# Redesigning an antibody interface with cholera enterotoxin subunit B

The target was cholera enterotoxin subunit B, here a sequence from Escherichia coli. Its binding site combined a tyrosine-bearing loop, a nearby strand tryptophan, and further loops and helices rich in polar and charged residues. The binder was an antibody Fv with heavy and light variable domains.

Target sequence: MKSKTYRMIVCSFLILPLYSKATPQNIDELCKEYYNTKIYSENKEIKTYMESLAGYREFVVISFSNGHVFQVEAPGKQHLESQKRPLERMKDTLRAAYFTGMKINKICAWSNKTPHSIAAIELSN

Starting Fv: VH: QVQLQESGPGLVQPSQSLSITCTVSGFSLTDYHVHWVRQSPGKGLEWLGVILSDGDKVYNAAFISRLSISKDNSKSQVFFKMNSLQTNDTAIYFCVREEIENNYFDYWGQGTLVTVSA VL: DVLMTQTPLSLPVSLGDQASISCRSSQTLLNADGDNLLEWYLQKPGQSPKLLIYKNKNLASGVPDRFSGSGSGTDFTLKISRVEAADLGVYYCFQSLHRSLTFGGGTKLEIK

The two are predicted to dock like this:
């Protein structure tokens, strides 16, 4: 009812906590949510996969035959605990994709950083 | 020395278009992103959009239907155009440079006042 | 859009006081690198805004160390340990992680 809508507006501004954002429908919409990101349409198998502990930081770097290079950064003290598990899962996914030869269709990554830090990937068969 | 300077019409009638030119010096538009920000008594500072060093553009969703940003690298000019102005578009309009390494706004123009009045 | 809520809207102080300004975002400002993409700008009367703090905790060149930023994720605080006359003006928080880029509503620091 319309009166409930204006009550929610008052509650939202005065007492309600921060609300969640609607789930994006695809990687392109997700990528547009962030300022310095771009979609990289690889549609290719990972050519090289590097896993490193150099400098006491666990990070992964992948490359494709077209010369593009991407990374998953190691979690550090500055990362929230809620970020650490997703970073580890992304590394596991990339390792599995490399091992199986699965194509990575699209990568959303930060374009202002080299190697480009991965925000999201889209796998396809 | 880095400078940005806005040049605009001052007074605009409702429903008309606004055009502002930002002339830059001390840096190349091929190396830096330039943003547009406005300031009004009702809404404070509002980010409007950016033209990237490579020419790509990102617009504030609230303005995307009536805003166009372009540039001429050889003339060191960035162009701002906004259609269908209303009285609540009265504001000071700034062009602003984004610092390369840490991506904050390091140099601002002085701003140009645009008044939308019948 | 990410909503940036600043409190208080006006902060009357005496010179030499400590001041604290709050900024709350509707979504996390922590990026994949572990940086909070939160900036503080001060606009003195008749001037363009000037950067004070970037990535929540880094002082811009020439900014005195009586300014500091704290917090993470969605809750951030700017502190001024001893307010001077040069600190008066309007403070804005700003986020550059999410599109569209958004400013807070501003906090006016003024003499009571």
């Amino acid at each position: 009812m319309k009166s409930k809508t204006y009550r929610m507006i008052v509650c939202s501004f005065l007492i309600l906590p921060l609300y969640s954002k609607a789930t994006p429908q695809n990687i392109d919409e997700l990528c547009k949510e962030y300022y310095n990101t771009k979609i990289y349409s690889e549609n290719k198998e990972i050519k090289t996969y590097m896993e490193s502990l150099a400098g006491y930081r666990e990070f992964v770097v992948i490359s494709f035959s077209n010369g593009h290079v991407f990374q998953v950064e190691a979690p550090g003290k500055q990362h929230l605990e809620s970020q650490k598990r997703p970073l580890e899962r992304m590394k596991d996914t990339l390792r599995a994709a490399y091992f199986t030869g699965m194509k990575i269709n699209k990568i959303c990554a930060w374009s202002n950083k080299t190697p480009h830090s991965i925000a999201a990937i889209e796998l396809s068969n | 020395q880095v400078q940005l300077q806005e040049s605009g019409p001052g007074l605009v009638q409702p429903s008309q278009s606004l055009s502002i030119t930002c002339t830059v010096s001390g840096f190349s538009l091929t190396d830096y992103h330039v943003h547009w920000v406005r300031q009004s008594p009702g809404k404070g500072l509002e980010w409007l959009g950016v033209i990237l060093s490579d020419g790509d553009k990102v617009y504030n969703a609230a303005f995307i239907s009536r805003l166009s940003i372009s540039k001429d690298n050889s003339k060191s000019q960035v162009f701002f155009k906004m259609n269908s102005l209303q009285t609540n578009d009265t504001a000071i309009y700034f062009c602003v440079r984004e610092e390369i390494e840490n991506n904050y706004f390091d140099y601002w123009g002085q701003g140009t006042l645009v008044t939308v009045s019948a | 859009d990410v909503l940036m809520t600043q409190t208080p809207l006006s902060l009357p102080v005496s010179l030499g006081d400590q001041a604290s300004i709050s900024c709350r975002s509707s979504q996390t400002l922590l990026n994949a690198d572990g940086d909070n993409l939160l900036e503080w700008y001060l606009q003195k009367p008749g001037q363009s805004p000037k950067l004070l703090i970037y990535k929540n905790k880094n002082l811009a060149s020439g900014v005195p160390d009586r300014f500091s930023g704290s917090g993470s994720g969605t809750d951030f605080t700017l502190k001024i340990s001893r307010v001077e006359a040069a600190d008066l003006g309007v403070y804005y928080c700003f986020q550059s992680l999410h599109r569209s880029l958004t400013f807070g509503g501003g906090t006016k620091l003024e003499i009571k």

All structures and binding effects described here were computed, and none was tested by experiment. Positions are numbered sequentially along each chain, not by an antibody numbering scheme.

In the starting model, heavy H35, V50 and E98 and light L101 surrounded target Y35. Light CDR-L3 ran along target K32 to Y35, while CDR-L1 reached target H79, L80, Q83 and K113. Each variant was built from and compared with the incumbent, the best design up to that point.

## The light-chain loops

With light H to K at position 98 and light L to M at position 101, binding was predicted to be far poorer. In the starting design, these CDR-L3 residues had rested against target Y34 and Y35, respectively. The variant could not be placed reliably on the target. Flexible side chains may have fitted the tyrosines less well, but neither replacement could be singled out.

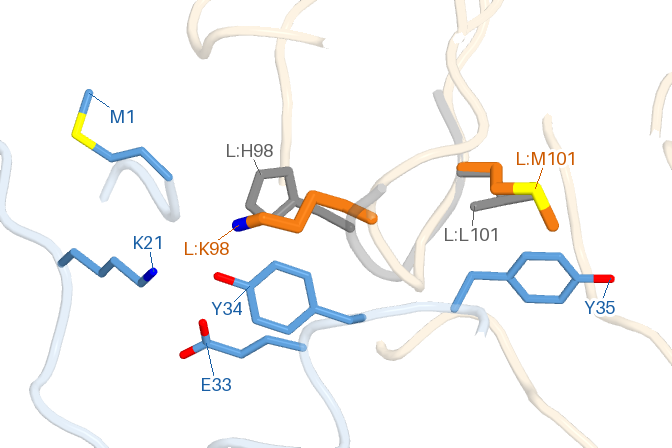
Light H98K and L101M near target E33, Y34 and Y35, with old side chains in gray, new ones in orange and target residues in blue. Each close-up shows one of several predicted models, with close polar atoms joined by dashes; the text follows the consensus of the predictions, so the two can differ.

The variant with light L to V at position 30 and light A to S at position 32 was compared with the incumbent, and its predicted binding was judged better. The shorter V30 still touched target L80 and Q83, though no longer H79. S32 kept the backbone hydrogen bond to target H79 and added bonds to W110 and the I118 backbone, while light N31 settled against W110. A small hydroxyl plausibly suited this spot, although the replacements were not separated. Both were carried forward.

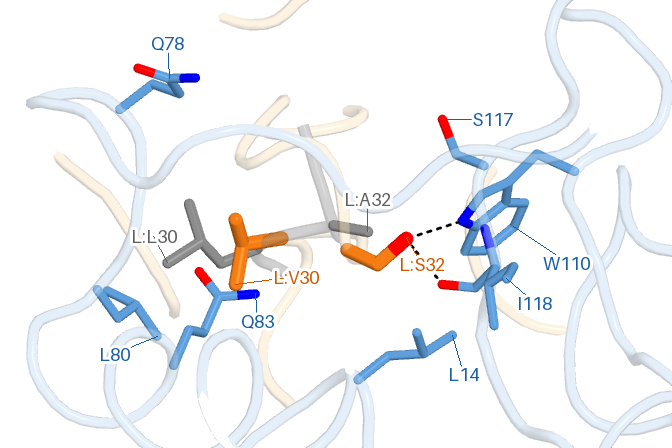
Light A32S and L30V near target L80, Q83, W110 and I118.

For light G to D at position 34, predicted affinity went down. Glycine had bonded to target H79 through its backbone, whereas aspartate lay along target G76 to H79 and formed new hydrogen bonds there. However, light V30 left target L80 and Q83, and light N31 lost its bond to Q83. The shift in CDR-L1, or the cost of stripping water from a carboxylate, may have outweighed the added bonds.

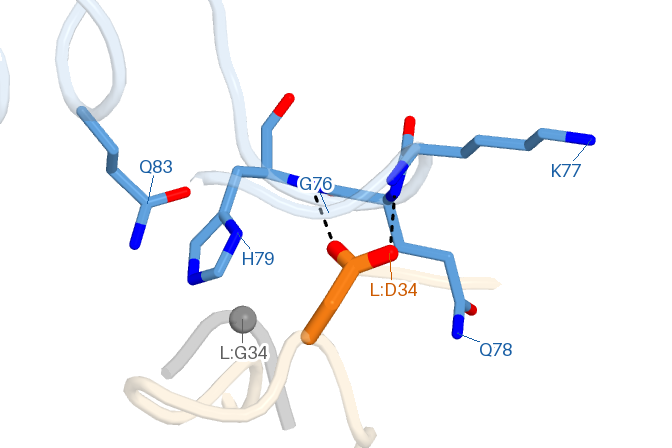
Light G34D beside target G76, K77, Q78 and H79.

## CDR-H3 and the target's asparagines

Modeling suggested that heavy E to Y at position 98, together with heavy I to R at position 100, greatly loosened binding. E98 had touched and hydrogen-bonded to target Y35, while I100 had only grazed target N112. No dependable complex emerged. A bulky ring could have crowded Y35, but the arginine could also have been responsible.

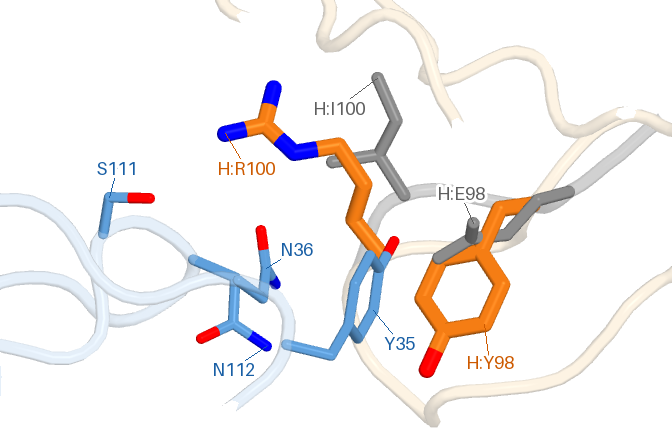
Heavy E98Y and I100R near target Y35, N36 and N112.

Looking at heavy N to T at position 103, the predicted verdict was favorable. Asparagine had hydrogen-bonded to target N112. Threonine preserved that bond, added another to target N36 and touched Y35, while the heavy E101 backbone also engaged N112. With both a hydroxyl and a methyl group, threonine appeared well suited to a position between amides and an aromatic ring. This variant became the incumbent.

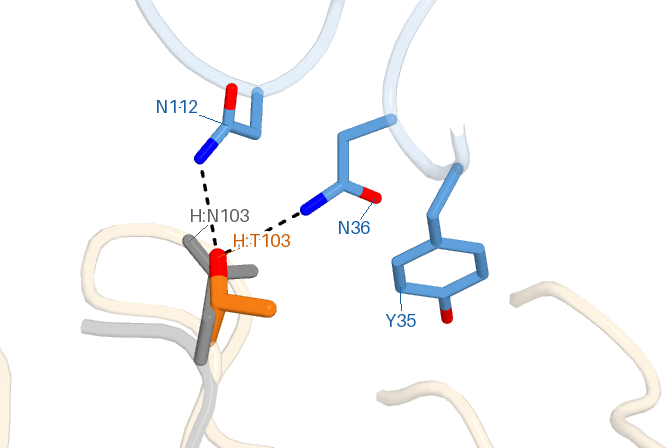
Heavy N103T among target Y35, N36 and N112.

## Around the target's tyrosine pair

When heavy L to K at position 52 was combined with light H to F at position 98, binding was expected to be comparable. Lysine kept leucine's contact with target Y35 and added a hydrogen bond to its backbone. Phenylalanine lay against target Y34 as histidine had, and light S32 exchanged its bond to target W110 for simple contact. The incumbent remained.

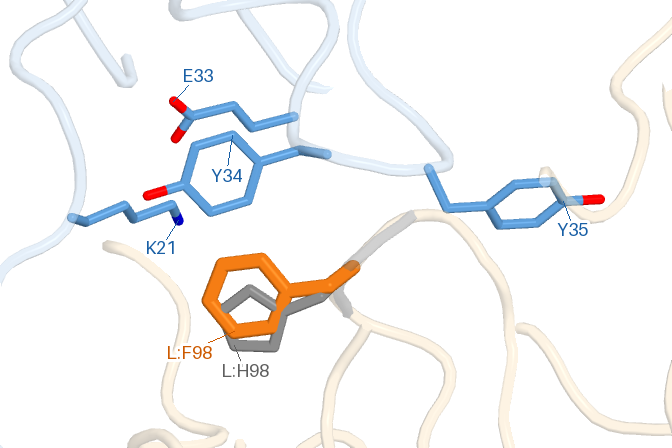
Light H98F near target E33, Y34 and Y35.

Another variant paired heavy L to K at position 52 with light L to F at position 97, and its computed binding was judged equivalent. Here lysine touched target Y35 and bonded to N36. F97 reproduced leucine's contacts with target Y34 and W110 and its backbone bond to Y35. Light S32 lost its bond to W110, and light R99 lost some contact with target E33 and Y35, so gains and losses may have canceled. Neither replacement was retained.

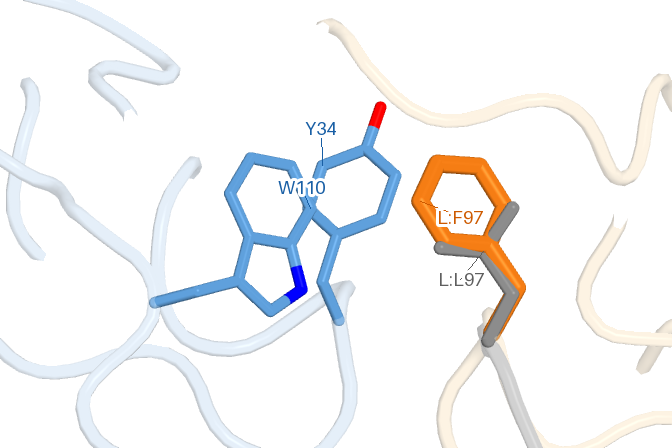
Light L97F beside target Y34 and W110.

For heavy H to L at position 35, light G to L at position 34 and light R to M at position 99, predicted affinity was essentially flat. Heavy L35 gave up histidine's hydrogen bond to target Y35 and scarcely reached the ring. Light L34 added contact with target H79, Q83, K84 and L87, while light V30 lost L80 and Q83. Light M99 lost target K32 but still followed E33 to Y35, and heavy D56 gained a salt bridge to target K38. The incumbent stayed, but light 34 evidently had room for a side chain.

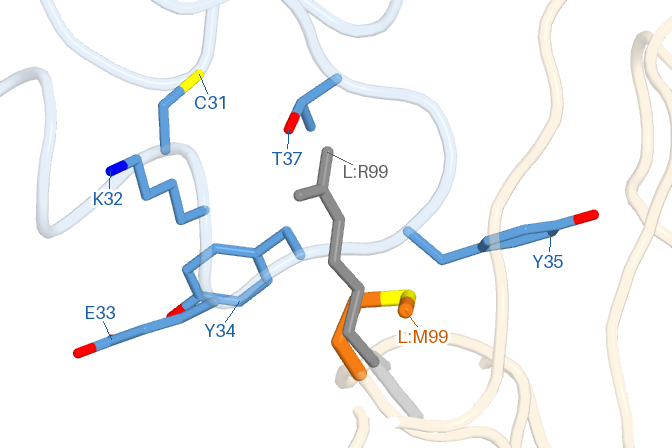
Light R99M alongside target K32, E33, Y34 and Y35.

The prediction for heavy V to F at position 50 with light Q to D at position 27 was much looser binding. V50 had sat against target Y35, whereas Q27 had only brushed target K21. The variant gave no trustworthy binding geometry. Crowding of Y35 by phenylalanine was plausible, though the new negative charge could not be excluded as a cause.

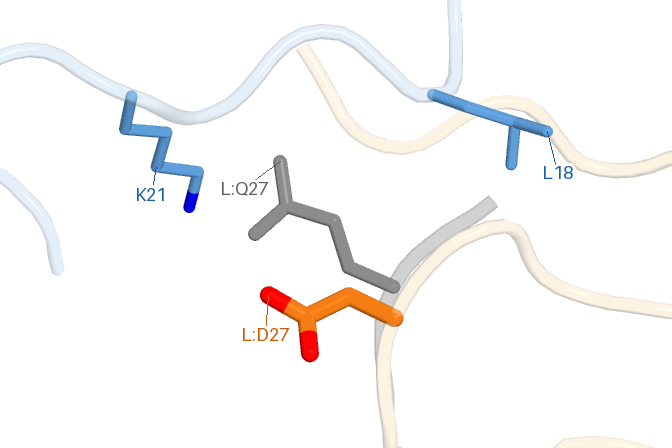
Light Q27D near target L18 and K21.

For light S to T at position 96, L to F at position 97 and H to F at position 98, the computed verdict was favorable. T96, like serine, made only slight contact with target Y35. F97 still met target Y34 and W110, and F98 still met Y34. Heavy H35 and V50 actually lost packing against Y35, and light S32 lost its bond to W110, so the contacts did not explain the gain. Neighboring rings may have fitted the aromatic patch better, but each phenylalanine had already appeared in a neutral variant. All three replacements were carried forward.

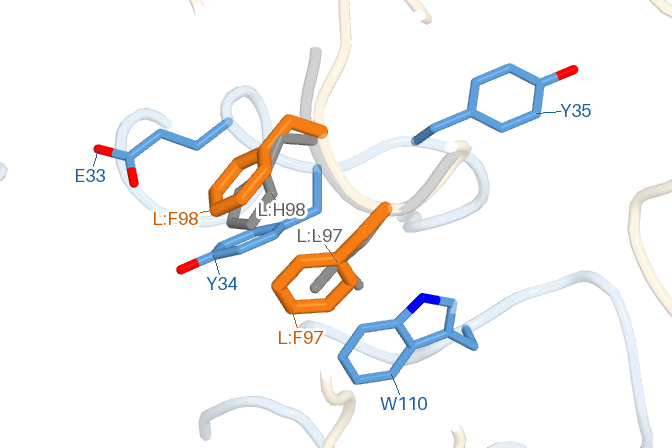
Light L97F and H98F near target Y34, Y35 and W110.

## CDR-L2 and CDR-H2

With light K to S at position 57, binding was predicted to be comparable. Neither residue made a lasting contact with the target, so this CDR-L2 position probably had little influence. Lysine was kept.

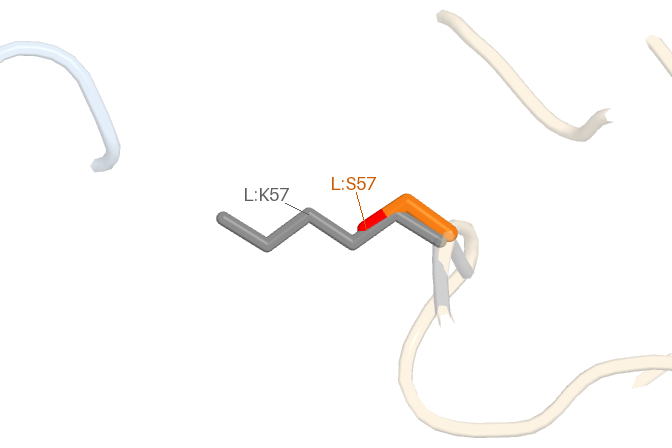
Light K57S, with no target residue close enough to be drawn.

Heavy L to K at position 52 was then assessed alone, and its predicted binding was judged equivalent. Leucine by now only skimmed target Y35, whereas lysine lay against it and hydrogen-bonded to N36. The cost of ordering a flexible, charged side chain may have offset these contacts. The incumbent was unchanged.

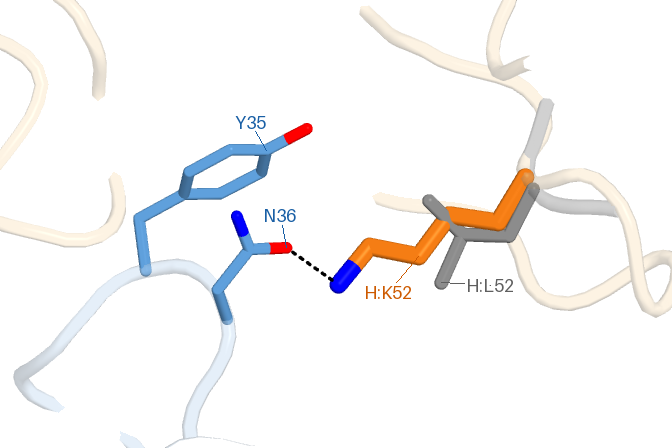
Heavy L52K beside target Y35 and N36.

## CDR-L3 and CDR-H3

For light F to I at position 98 and light L to I at position 101, predicted affinity fell. The isoleucines retained the respective contacts with target Y34 and Y35, but light D33 lost backbone bonds to target Q78 and H79. Side chains branching close to the backbone may have fitted the rings differently and disturbed CDR-L1, although neither replacement was examined alone.

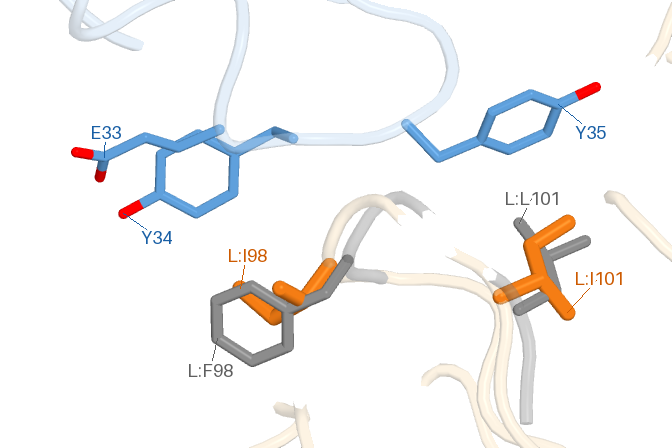
Light F98I and L101I near target E33, Y34 and Y35.

The modeled complex suggested that heavy N to S at position 102, heavy T to N at position 103 and light F to M at position 97 together loosened binding. Heavy S102 lost a faint contact with target N112. Heavy N103 still bonded to target N36 and N112 but lacked threonine's contact with Y35, and heavy I100 and E101 lost their backbone bonds to N112. Light M97 kept phenylalanine's partners. The result agreed with the earlier preference for threonine without isolating it.

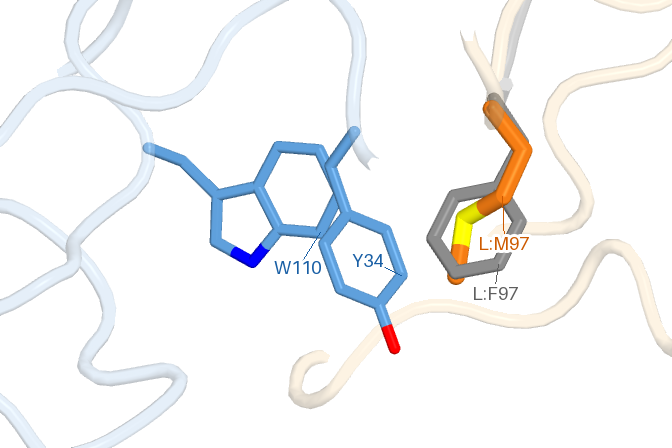
Light F97M beside target Y34 and W110.

Looking at light R to Y at position 99, the predicted verdict was strongly unfavorable. Arginine had lain against target K32 and hydrogen-bonded to the backbone of K32 and Y34. Tyrosine kept only the backbone bond to target E33, and light D33 lost its bond to target H79. Since methionine had been tolerated alongside other replacements, a slender, flexible shape may have mattered more here than charge.

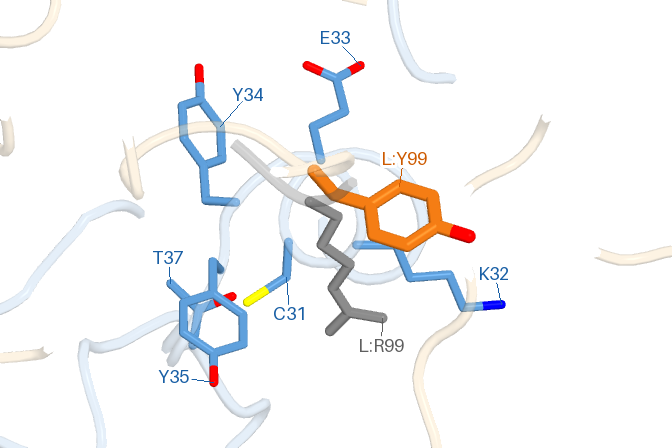
Light R99Y alongside target K32, E33, Y34 and Y35.

## The charged rim

With heavy L to K at position 52, heavy E to P at position 101, light Q to R at position 27 and light S to Q at position 100, binding was predicted to be better. Light R27 formed a salt bridge with target E33, where glutamine had made no stable contact. Heavy K52 again met target Y35 and N36, and heavy P101 kept the backbone bond to N112, although heavy I100 lost its hold there. Light 100 stayed clear of the target. The salt bridge and a loop stiffened by proline were plausible contributors, but neither was isolated. All four replacements were retained.

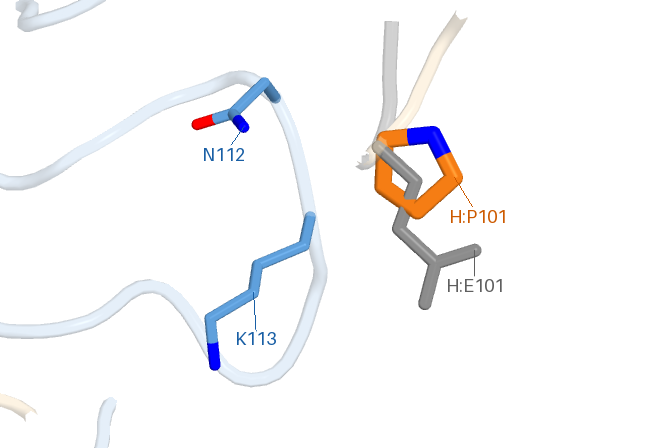
Heavy E101P near target N112 and K113.

The variant with heavy D to Y at position 54, heavy I to A at position 100, light T to D at position 28 and light D to L at position 33 was judged worse in predicted binding. Heavy Y54 touched target K38 but forfeited the salt bridge. Light L33 removed a like-charge pairing with target E73, yet lost the salt bridge to K113 and hydrogen bonds to R57 and S117. Light D28 moved against target L80, and heavy A100 lost a marginal contact with N112. Removing the aspartates that paired with the lysines was a likely, though unseparated, cause.

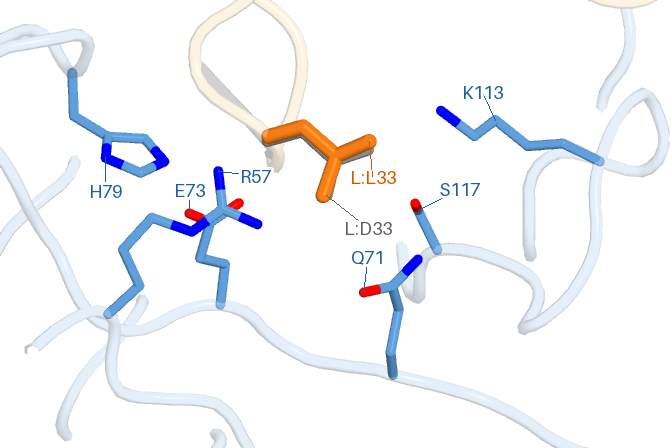
Light D33L among target R57, E73, K113 and S117.

## What the target favored

The best design overall was the variant that introduced light R27 and heavy P101. It also carried heavy K52 and T103 and light V30, S32, T96, F97, F98 and Q100. Its interface was modeled with confidence, and it was predicted to bind far better than the starting Fv.

Final Fv: VH: QVQLQESGPGLVQPSQSLSITCTVSGFSLTDYHVHWVRQSPGKGLEWLGVIKSDGDKVYNAAFISRLSISKDNSKSQVFFKMNSLQTNDTAIYFCVREEIPNTYFDYWGQGTLVTVSA VL: DVLMTQTPLSLPVSLGDQASISCRSSRTLVNSDGDNLLEWYLQKPGQSPKLLIYKNKNLASGVPDRFSGSGSGTDFTLKISRVEAADLGVYYCFQTFFRQLTFGGGTKLEIK

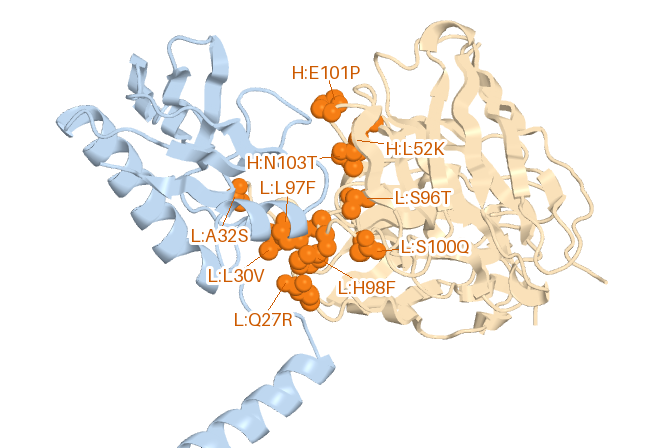
The whole final complex, with the target in pale blue, the binder in pale orange and side chains that differ from the start as orange spheres.

The predictions favored a binder built around target Y34, Y35 and W110. Aromatic residues at light 97 and 98 and leucine at light 101 covered this patch, while heavy H35 and E98 hydrogen-bonded to Y35. The clearest single gain came from threonine at heavy 103, between target Y35 and N112. Light 99 favored a long, flexible side chain, and compact valine and serine at light 30 and 32 together suited the surface around target L80, Q83 and I118. At the rim, the favored design offered opposite charges: heavy D54 to target K38, light D33 to target K113 and light R27 to target E33.

The predictions argued against tyrosine at light 99 and aspartate at light 34. Less certainly, because other replacements accompanied them, they disfavored large rings at heavy 50 and 98, lysine or isoleucine at light 98, departures from leucine at light 101, and loss of the rim aspartates. Added contacts alone were an unreliable guide to predicted binding.